# Mutations in a minibinder against a Paenibacillus LytTR-type domain

The target is an HTH LytTR-type domain-containing protein from Paenibacillus.

Target sequence: MITLSVTKDVNGQSGVVSLPIDEILYMQHSSGLRKVVVYTEDGTYYTTGPLSYWCTALNNSGFEFSVGDRTAAINVRKIVRMNDFFKTAYFNLNSKNGCMLSKIGYEDLKKQLGSAIENIVFN

Starting binder sequence: MSFEELAAELREAMRELKKAKKNGKKFEKVVKKLRKIIYRAMDAGEDPEKISMLRLMALQAYLEAQ

Computed backbone of the complex, before any changes:
Amino acid sequence: MITLSVTKDVNGQSGVVSLPIDEILYMQHSSGLRKVVVYTEDGTYYTTGPLSYWCTALNNSGFEFSVGDRTAAINVRKIVRMNDFFKTAYFNLNSKNGCMLSKIGYEDLKKQLGSAIENIVFN
Amino acid sequence: MSFEELAAELREAMRELKKAKKNGKKFEKVVKKLRKIIYRAMDAGEDPEKISMLRLMALQAYLEAQ
């Protein structure tokens, strides 16, 4: 089982935890926090960047992450719903945890999905 | 920027969306404005539940403008 070392808080005072990669919905660089924010169904975690380094490493470890505009990396296999208007991918049927992409990143994501796009709800 | 300020900007953009002609250039510009507000909340590291609320508000305004 491959994991990412993350913290539950921005400053690391909660210590390091090992987060299974298959729990990650998406990762987003935050300039305000100067951290990579790691989103899961159960909450958020933090690690340092660069985000592109993690995306490359994970994609070479059997996972499938799509990098939109260098600030977000989305776990493609977790997507269940997309909205063309807001260029956003969602990981459940409500609108809670969405990853908003650039126009180009959103179109690249659709290409990367290929035939799997048939399983995606668009709304 | 505070969440309250972002929410106020979002509400103003939602009002502009209601006034814009459906699928016209102004409508599209207001949608880009809505997306920018949500992006700024994410980039600032705002609470994910608050970001989700902003997304739902924007989506609802879009659906009502249809």

All structures, and all effects on binding, are computational predictions rather than measurements.

## R55T

R55T is predicted to reduce affinity, so the starting design remains the template. In binder helix 3, R55 lies against target G98 and hydrogen-bonds to its backbone. Threonine may be too short to do this, but the candidate cannot be placed reliably on the target.

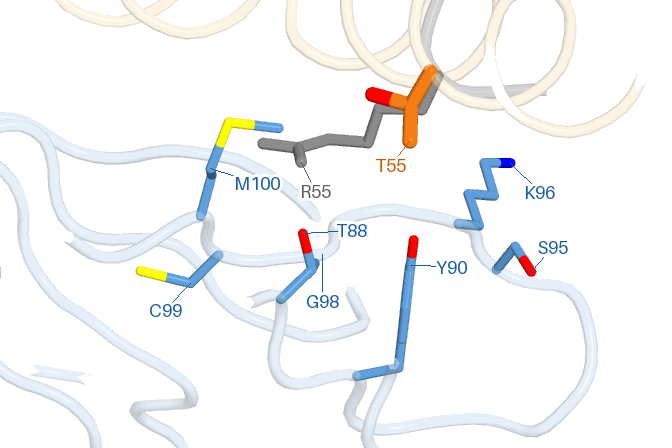
R55T near target G98 and M100, with the old side chain gray, the new one orange and target residues blue. Here and below, any dashes link polar atoms that lie close in one sampled model; the text counts only contacts that most of the models share.

## M42I and L59H

In silico, affinity improves greatly with M42I and L59H, and both enter the template. In helix 2, I42 keeps methionine's contact with target Q28, loses target Y26 and hydrogen-bonds through its backbone to target S30, while binder D43 gives up bonds to target S30 and S31. In helix 3, H59 meets the polar target N83, whereas leucine met F86. Neither mutation can be credited alone.

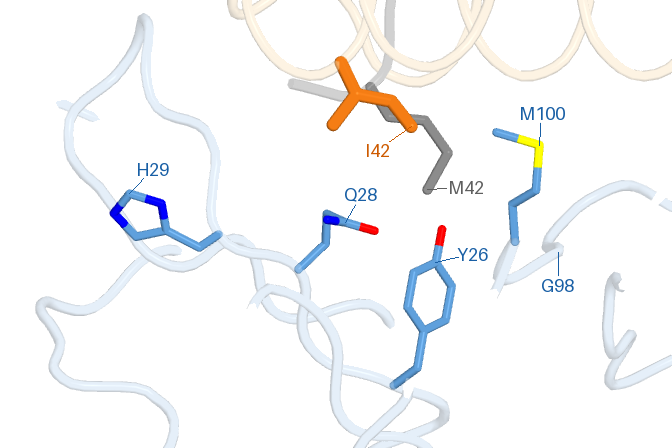
M42I beside target Y26, Q28 and H29.

## Y39M and R55W

If the binder takes on Y39M and R55W, its predicted engagement is impaired, and the template stands. M39 in helix 2 still touches target M100 but lacks tyrosine's hydrogen bonds to target D69 and the M100 backbone. W55 trades the bond to target G98 for contact with F86, T88 and M100. The added packing apparently fails to repay the lost polar interactions.

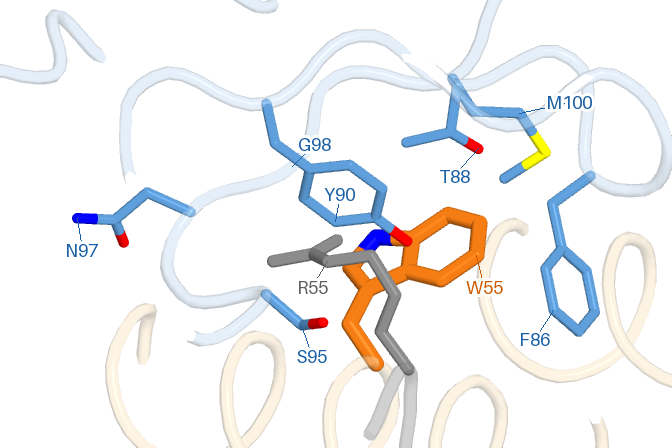
R55W among target F86, T88, G98 and M100.

## Q60D

Q60D is modelled as affinity-neutral and is not retained. Neither glutamine nor aspartate at this helix 3 position makes a lasting contact with the target.

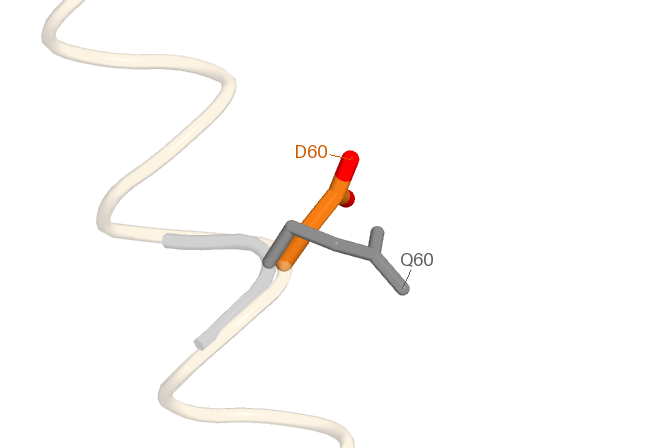
Q60D, with no target residue close enough to draw.

## G45Y

Computed affinity declines sharply with G45Y, which is discarded. Binder G45, in the loop between helices 2 and 3, grazes target S30, G32 and L33. An aromatic ring may crowd this spot or strain a turn that needs glycine, although the candidate yields no dependable bound structure to check.

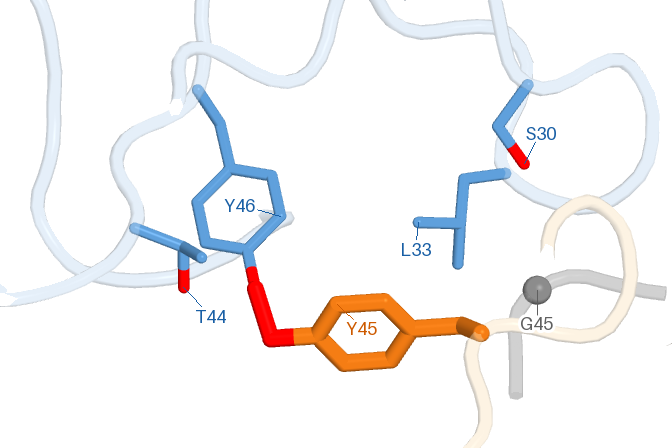
G45Y near target S30, L33, T44 and Y46.

## I42V

With I42V, engagement is expected to weaken, so I42 stays. Valine keeps both the contact with target Q28 and the backbone hydrogen bond to target S30. The contacts therefore leave the loss unexplained, though a side chain one carbon smaller may fill the space less well.

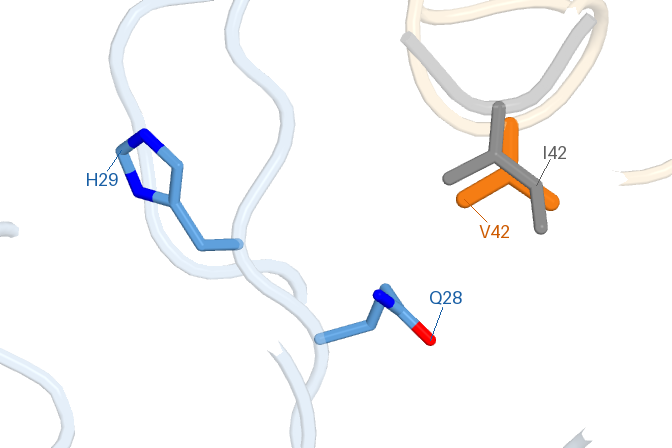
I42V beside target Q28 and H29.

## N23G, Y39L, D43E and H59D

Together, N23G, Y39L, D43E and H59D reduce predicted affinity, and none is kept. Binder loop position 23 loses a glancing contact with target F85. L39 touches target M100 without tyrosine's hydrogen bonds, and E43 preserves the backbone link to target G32. D59 exchanges target N83 for a salt bridge to R81 and hydrogen bonds to Y90 and S95, while binder I42 loses its bond to target S30. The losses seem to outweigh the new polar contacts.

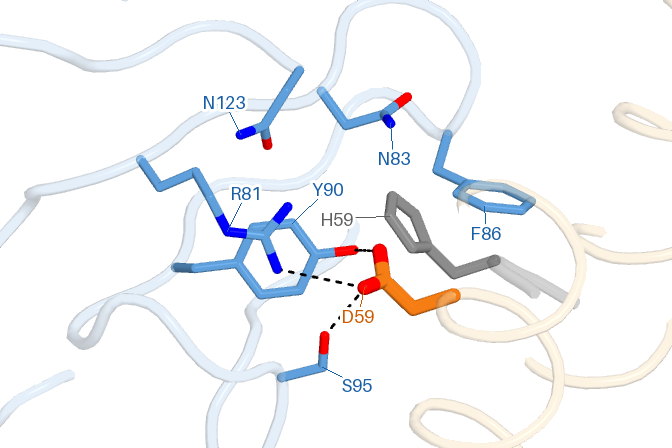
H59D among target R81, N83, Y90 and S95.

## F27V, V31L, L34P and R55K

In silico, F27V, V31L, L34P and R55K lower affinity relative to the template, which is unchanged. L31 still meets target F85 and F86, but V27 only brushes F85, and binder positions 34 and 35 lose F86. Proline probably also distorts helix 2. Offsetting this, K55 adds a hydrogen bond to target Y26, binder S52 bonds to target N97, and binder L17 reaches target F85.

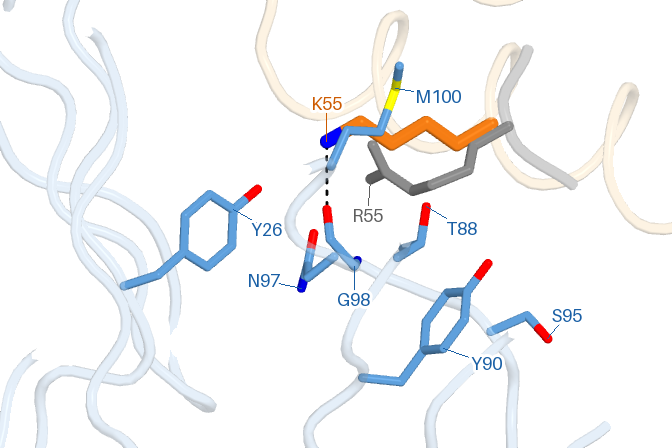
R55K near target Y26, G98 and M100.

## Y62F

If the binder takes on Y62F, its predicted engagement is enhanced, and the mutation joins the template. Both rings rest against target F85 and F86 from helix 3, so the contacts do not account for the gain. Removing the hydroxyl plausibly suits these nonpolar neighbours.

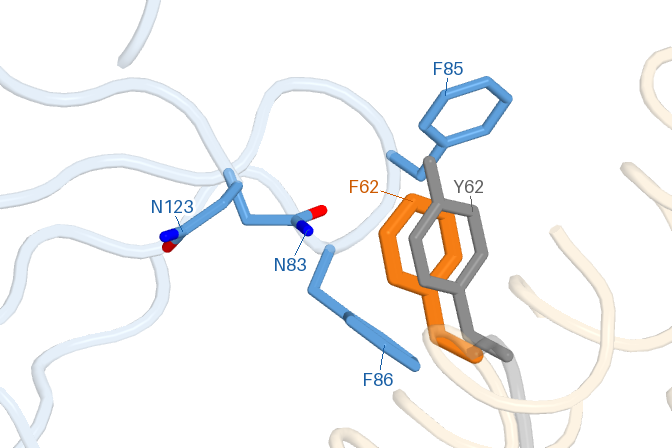
Y62F beside target F85 and F86.

## A58D and F62H

A58D with F62H is predicted to reduce affinity severely, and the pair is dropped. In the template, A58 sits against target F86, and F62 against target F85 and F86. The candidate's placement is too uncertain to assign contacts, but burying a charge and a polar ring against phenylalanines is probably costly.

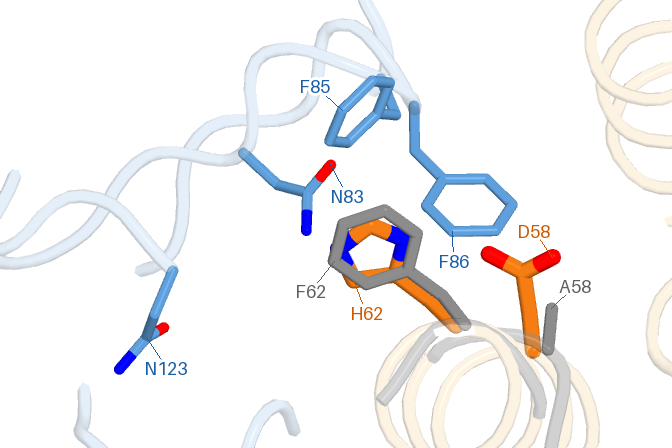
F62H and A58D near target F85 and F86.

## Q60D on the F62 template

Computed affinity with Q60D is on par with the template, which keeps Q60. Position 60 again has no stable partner. Binder H59 gains contact with target Y90, without evident benefit.

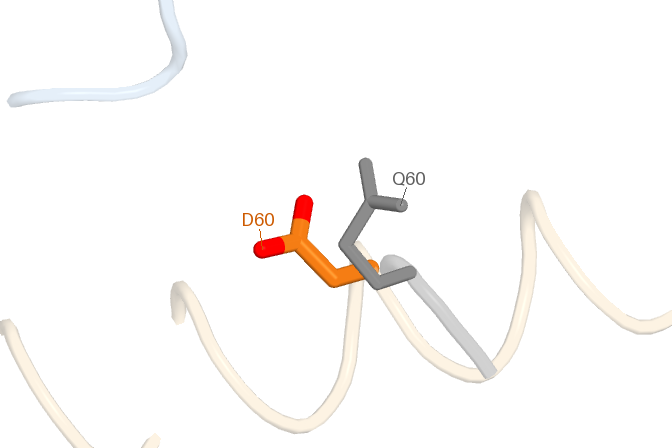
Q60D, with no target residue within drawing range.

## D43I and L56A

With D43I and L56A, engagement is expected to suffer, and neither is adopted. Like aspartate, I43 bonds through its backbone to target S31 and G32, and it adds S30. In helix 3, L56 leans on target S95 and K96, whereas alanine merely skims S95. Either the lost packing or a hydrophobic side chain beside a polar loop could be responsible.

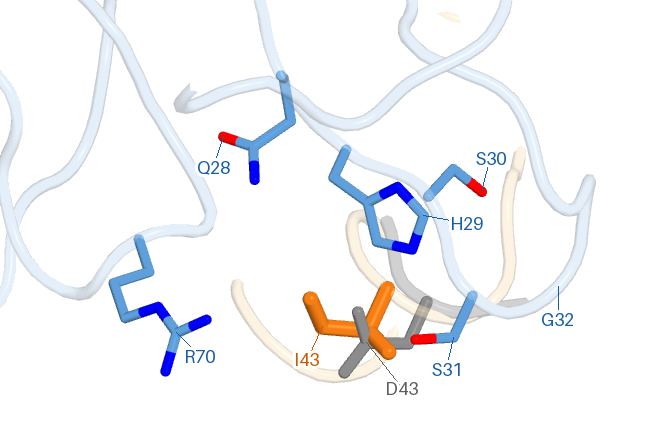
D43I beside target S30, S31 and G32.

## R55K

R55K alone is modelled as affinity-enhancing and is carried forward. Lysine keeps the hydrogen bond to the target G98 backbone and adds one to target Y26, while binder H59 gains contact with target Y90. The slimmer cation may fit these acceptors better than arginine does. This suggests that the earlier candidate containing R55K was held back by its helix 2 mutations.

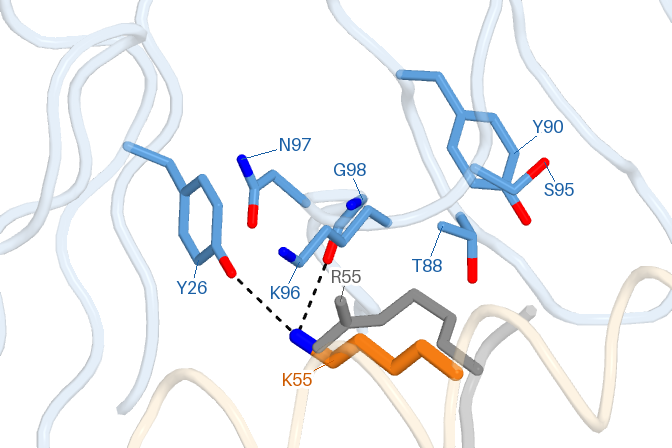
R55K among target Y26, Y90 and G98.

## F27I, E28K, Y39M and L63D

In silico, affinity rises with F27I, E28K, Y39M and L63D, and all enter the template. I27 maintains contact with target F85, which K28 now also reaches. M39 stays against target M100 but loses tyrosine's bond to the L101 backbone. In helix 3, D63 forms a salt bridge with target K96, where leucine had no regular partner.

Binder S52 and K55 also engage target N97, while binder D43 loses its bond to target S31 and binder P48 leaves target Y39. The salt bridge is a plausible contributor, but no mutation is isolated.

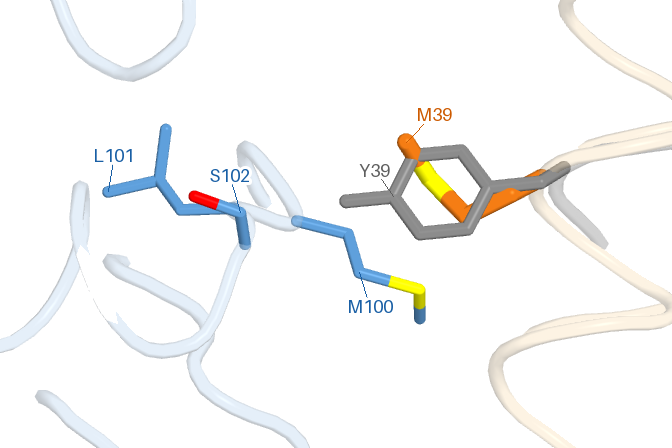
Y39M beside target M100, L101 and S102.

## G24S, I27F, K55Q and H59I

If the binder takes on G24S, I27F, K55Q and H59I, its predicted engagement is greatly impaired, and the template stands. F27 still meets target F85, but binder positions 24 and 28 no longer do. Q55 retains the bond to target G98 and loses N97. I59 contacts target R81, N83, F86 and S95 but cannot supply histidine's hydrogen bond to Y90. The bridge from binder D63 to target K96 also disappears, suggesting a broadly disrupted polar network.

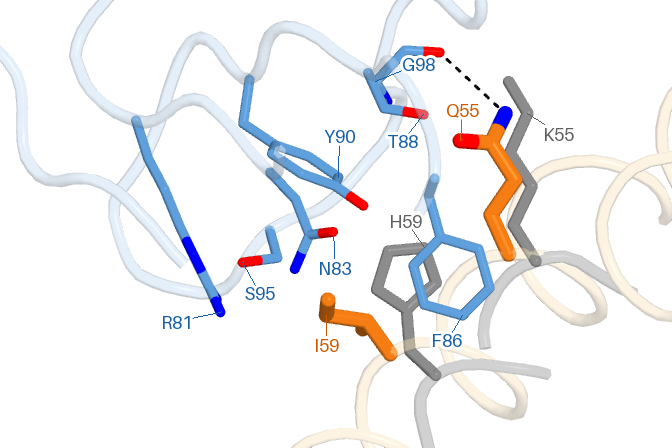
H59I and K55Q near target F86, Y90 and G98.

## H59D

H59D alone is predicted to reduce affinity, so H59 remains. Histidine nestles among target F86, Y90 and K96 and hydrogen-bonds to Y90. Aspartate hardly reaches the two rings, and binder D63 loses its salt bridge, although binder P48 regains target Y39. The site appears to prefer a ring that can both pack and hydrogen-bond.

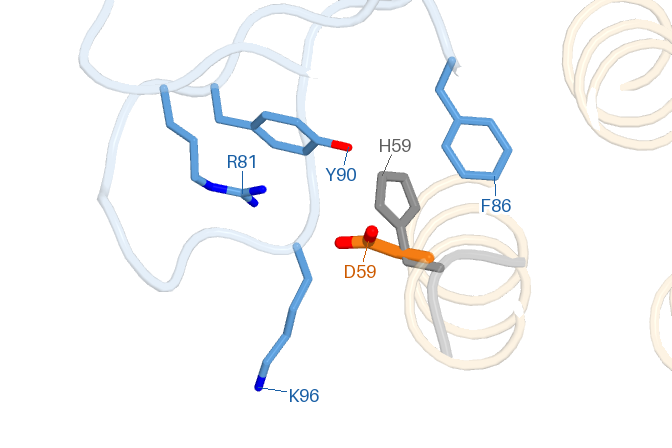
H59D among target F86, Y90 and K96.

## G24E, D43S, S52A and Q60D

Computed affinity improves with G24E, D43S, S52A and Q60D, and all are retained. In helix 2, E24 lies against target F85, which glycine only grazed. S43 preserves the backbone bond to target G32, and A52 in helix 3 still touches target N97. D60 now forms a salt bridge with target K96. Binder D63 may hold that lysine within reach, which would explain why Q60D was neutral earlier, but its share of the gain is unknown.

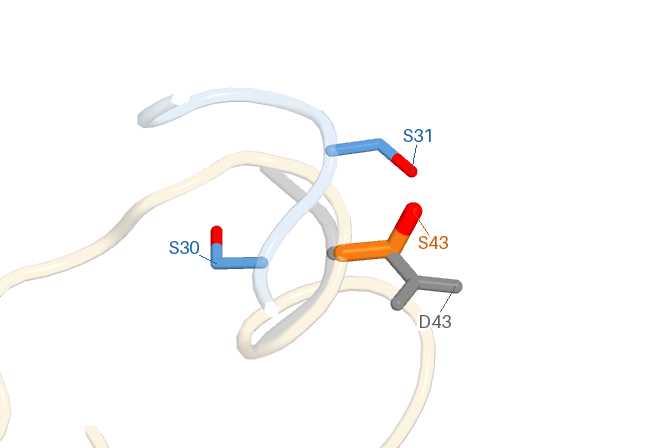
D43S beside target S30 and S31.

## Final design

The last candidate is the best overall, with far better predicted binding than the start. It carries G24E, F27I, E28K, Y39M, M42I, D43S, S52A, R55K, L59H, Q60D, Y62F and L63D.

Final sequence: MSFEELAAELREAMRELKKAKKNEKKIKKVVKKLRKIIMRAISAGEDPEKIAMLKLMAHDAFDEAQ

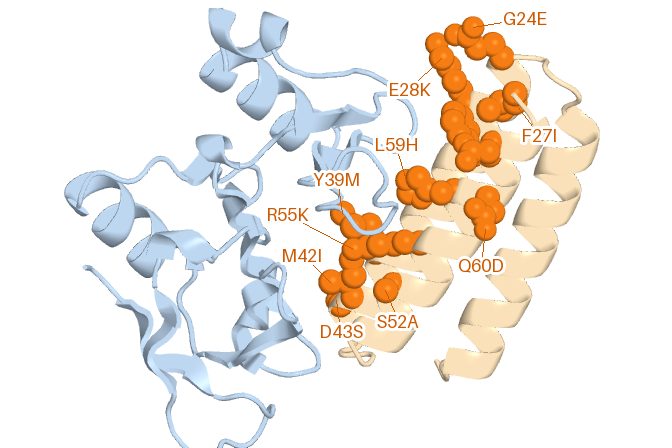
The final complex, with the target pale blue, the binder pale orange and side chains that differ from the start as orange spheres.

## What the predictions favor

The predictions favor a largely nonpolar cover for target F85 and F86, built from binder I27, V31, L34, A58 and F62 and edged by E24 and K28. Binder R35, I38 and M39 surround target M100, with R35 also bonding to the target backbone. Near target Q28 and the S30–G32 loop, the binder does better with isoleucine than valine at 42, while position 43 holds G32 through its backbone with every side chain tried.

Along helix 3, the favored chemistry is lysine at 55 for target Y26, N97 and G98, and histidine at 59 for target Y90. Aspartates at 60 and 63 pair with target K96, though their benefit appears only alongside other mutations.

The predictions disfavor tyrosine at binder position 45, threonine at 55 and aspartate at 59. Less directly, combined mutations argue against proline at 34, trimming L56, and placing charged or polar groups at 58 and 62 against the target's phenylalanines.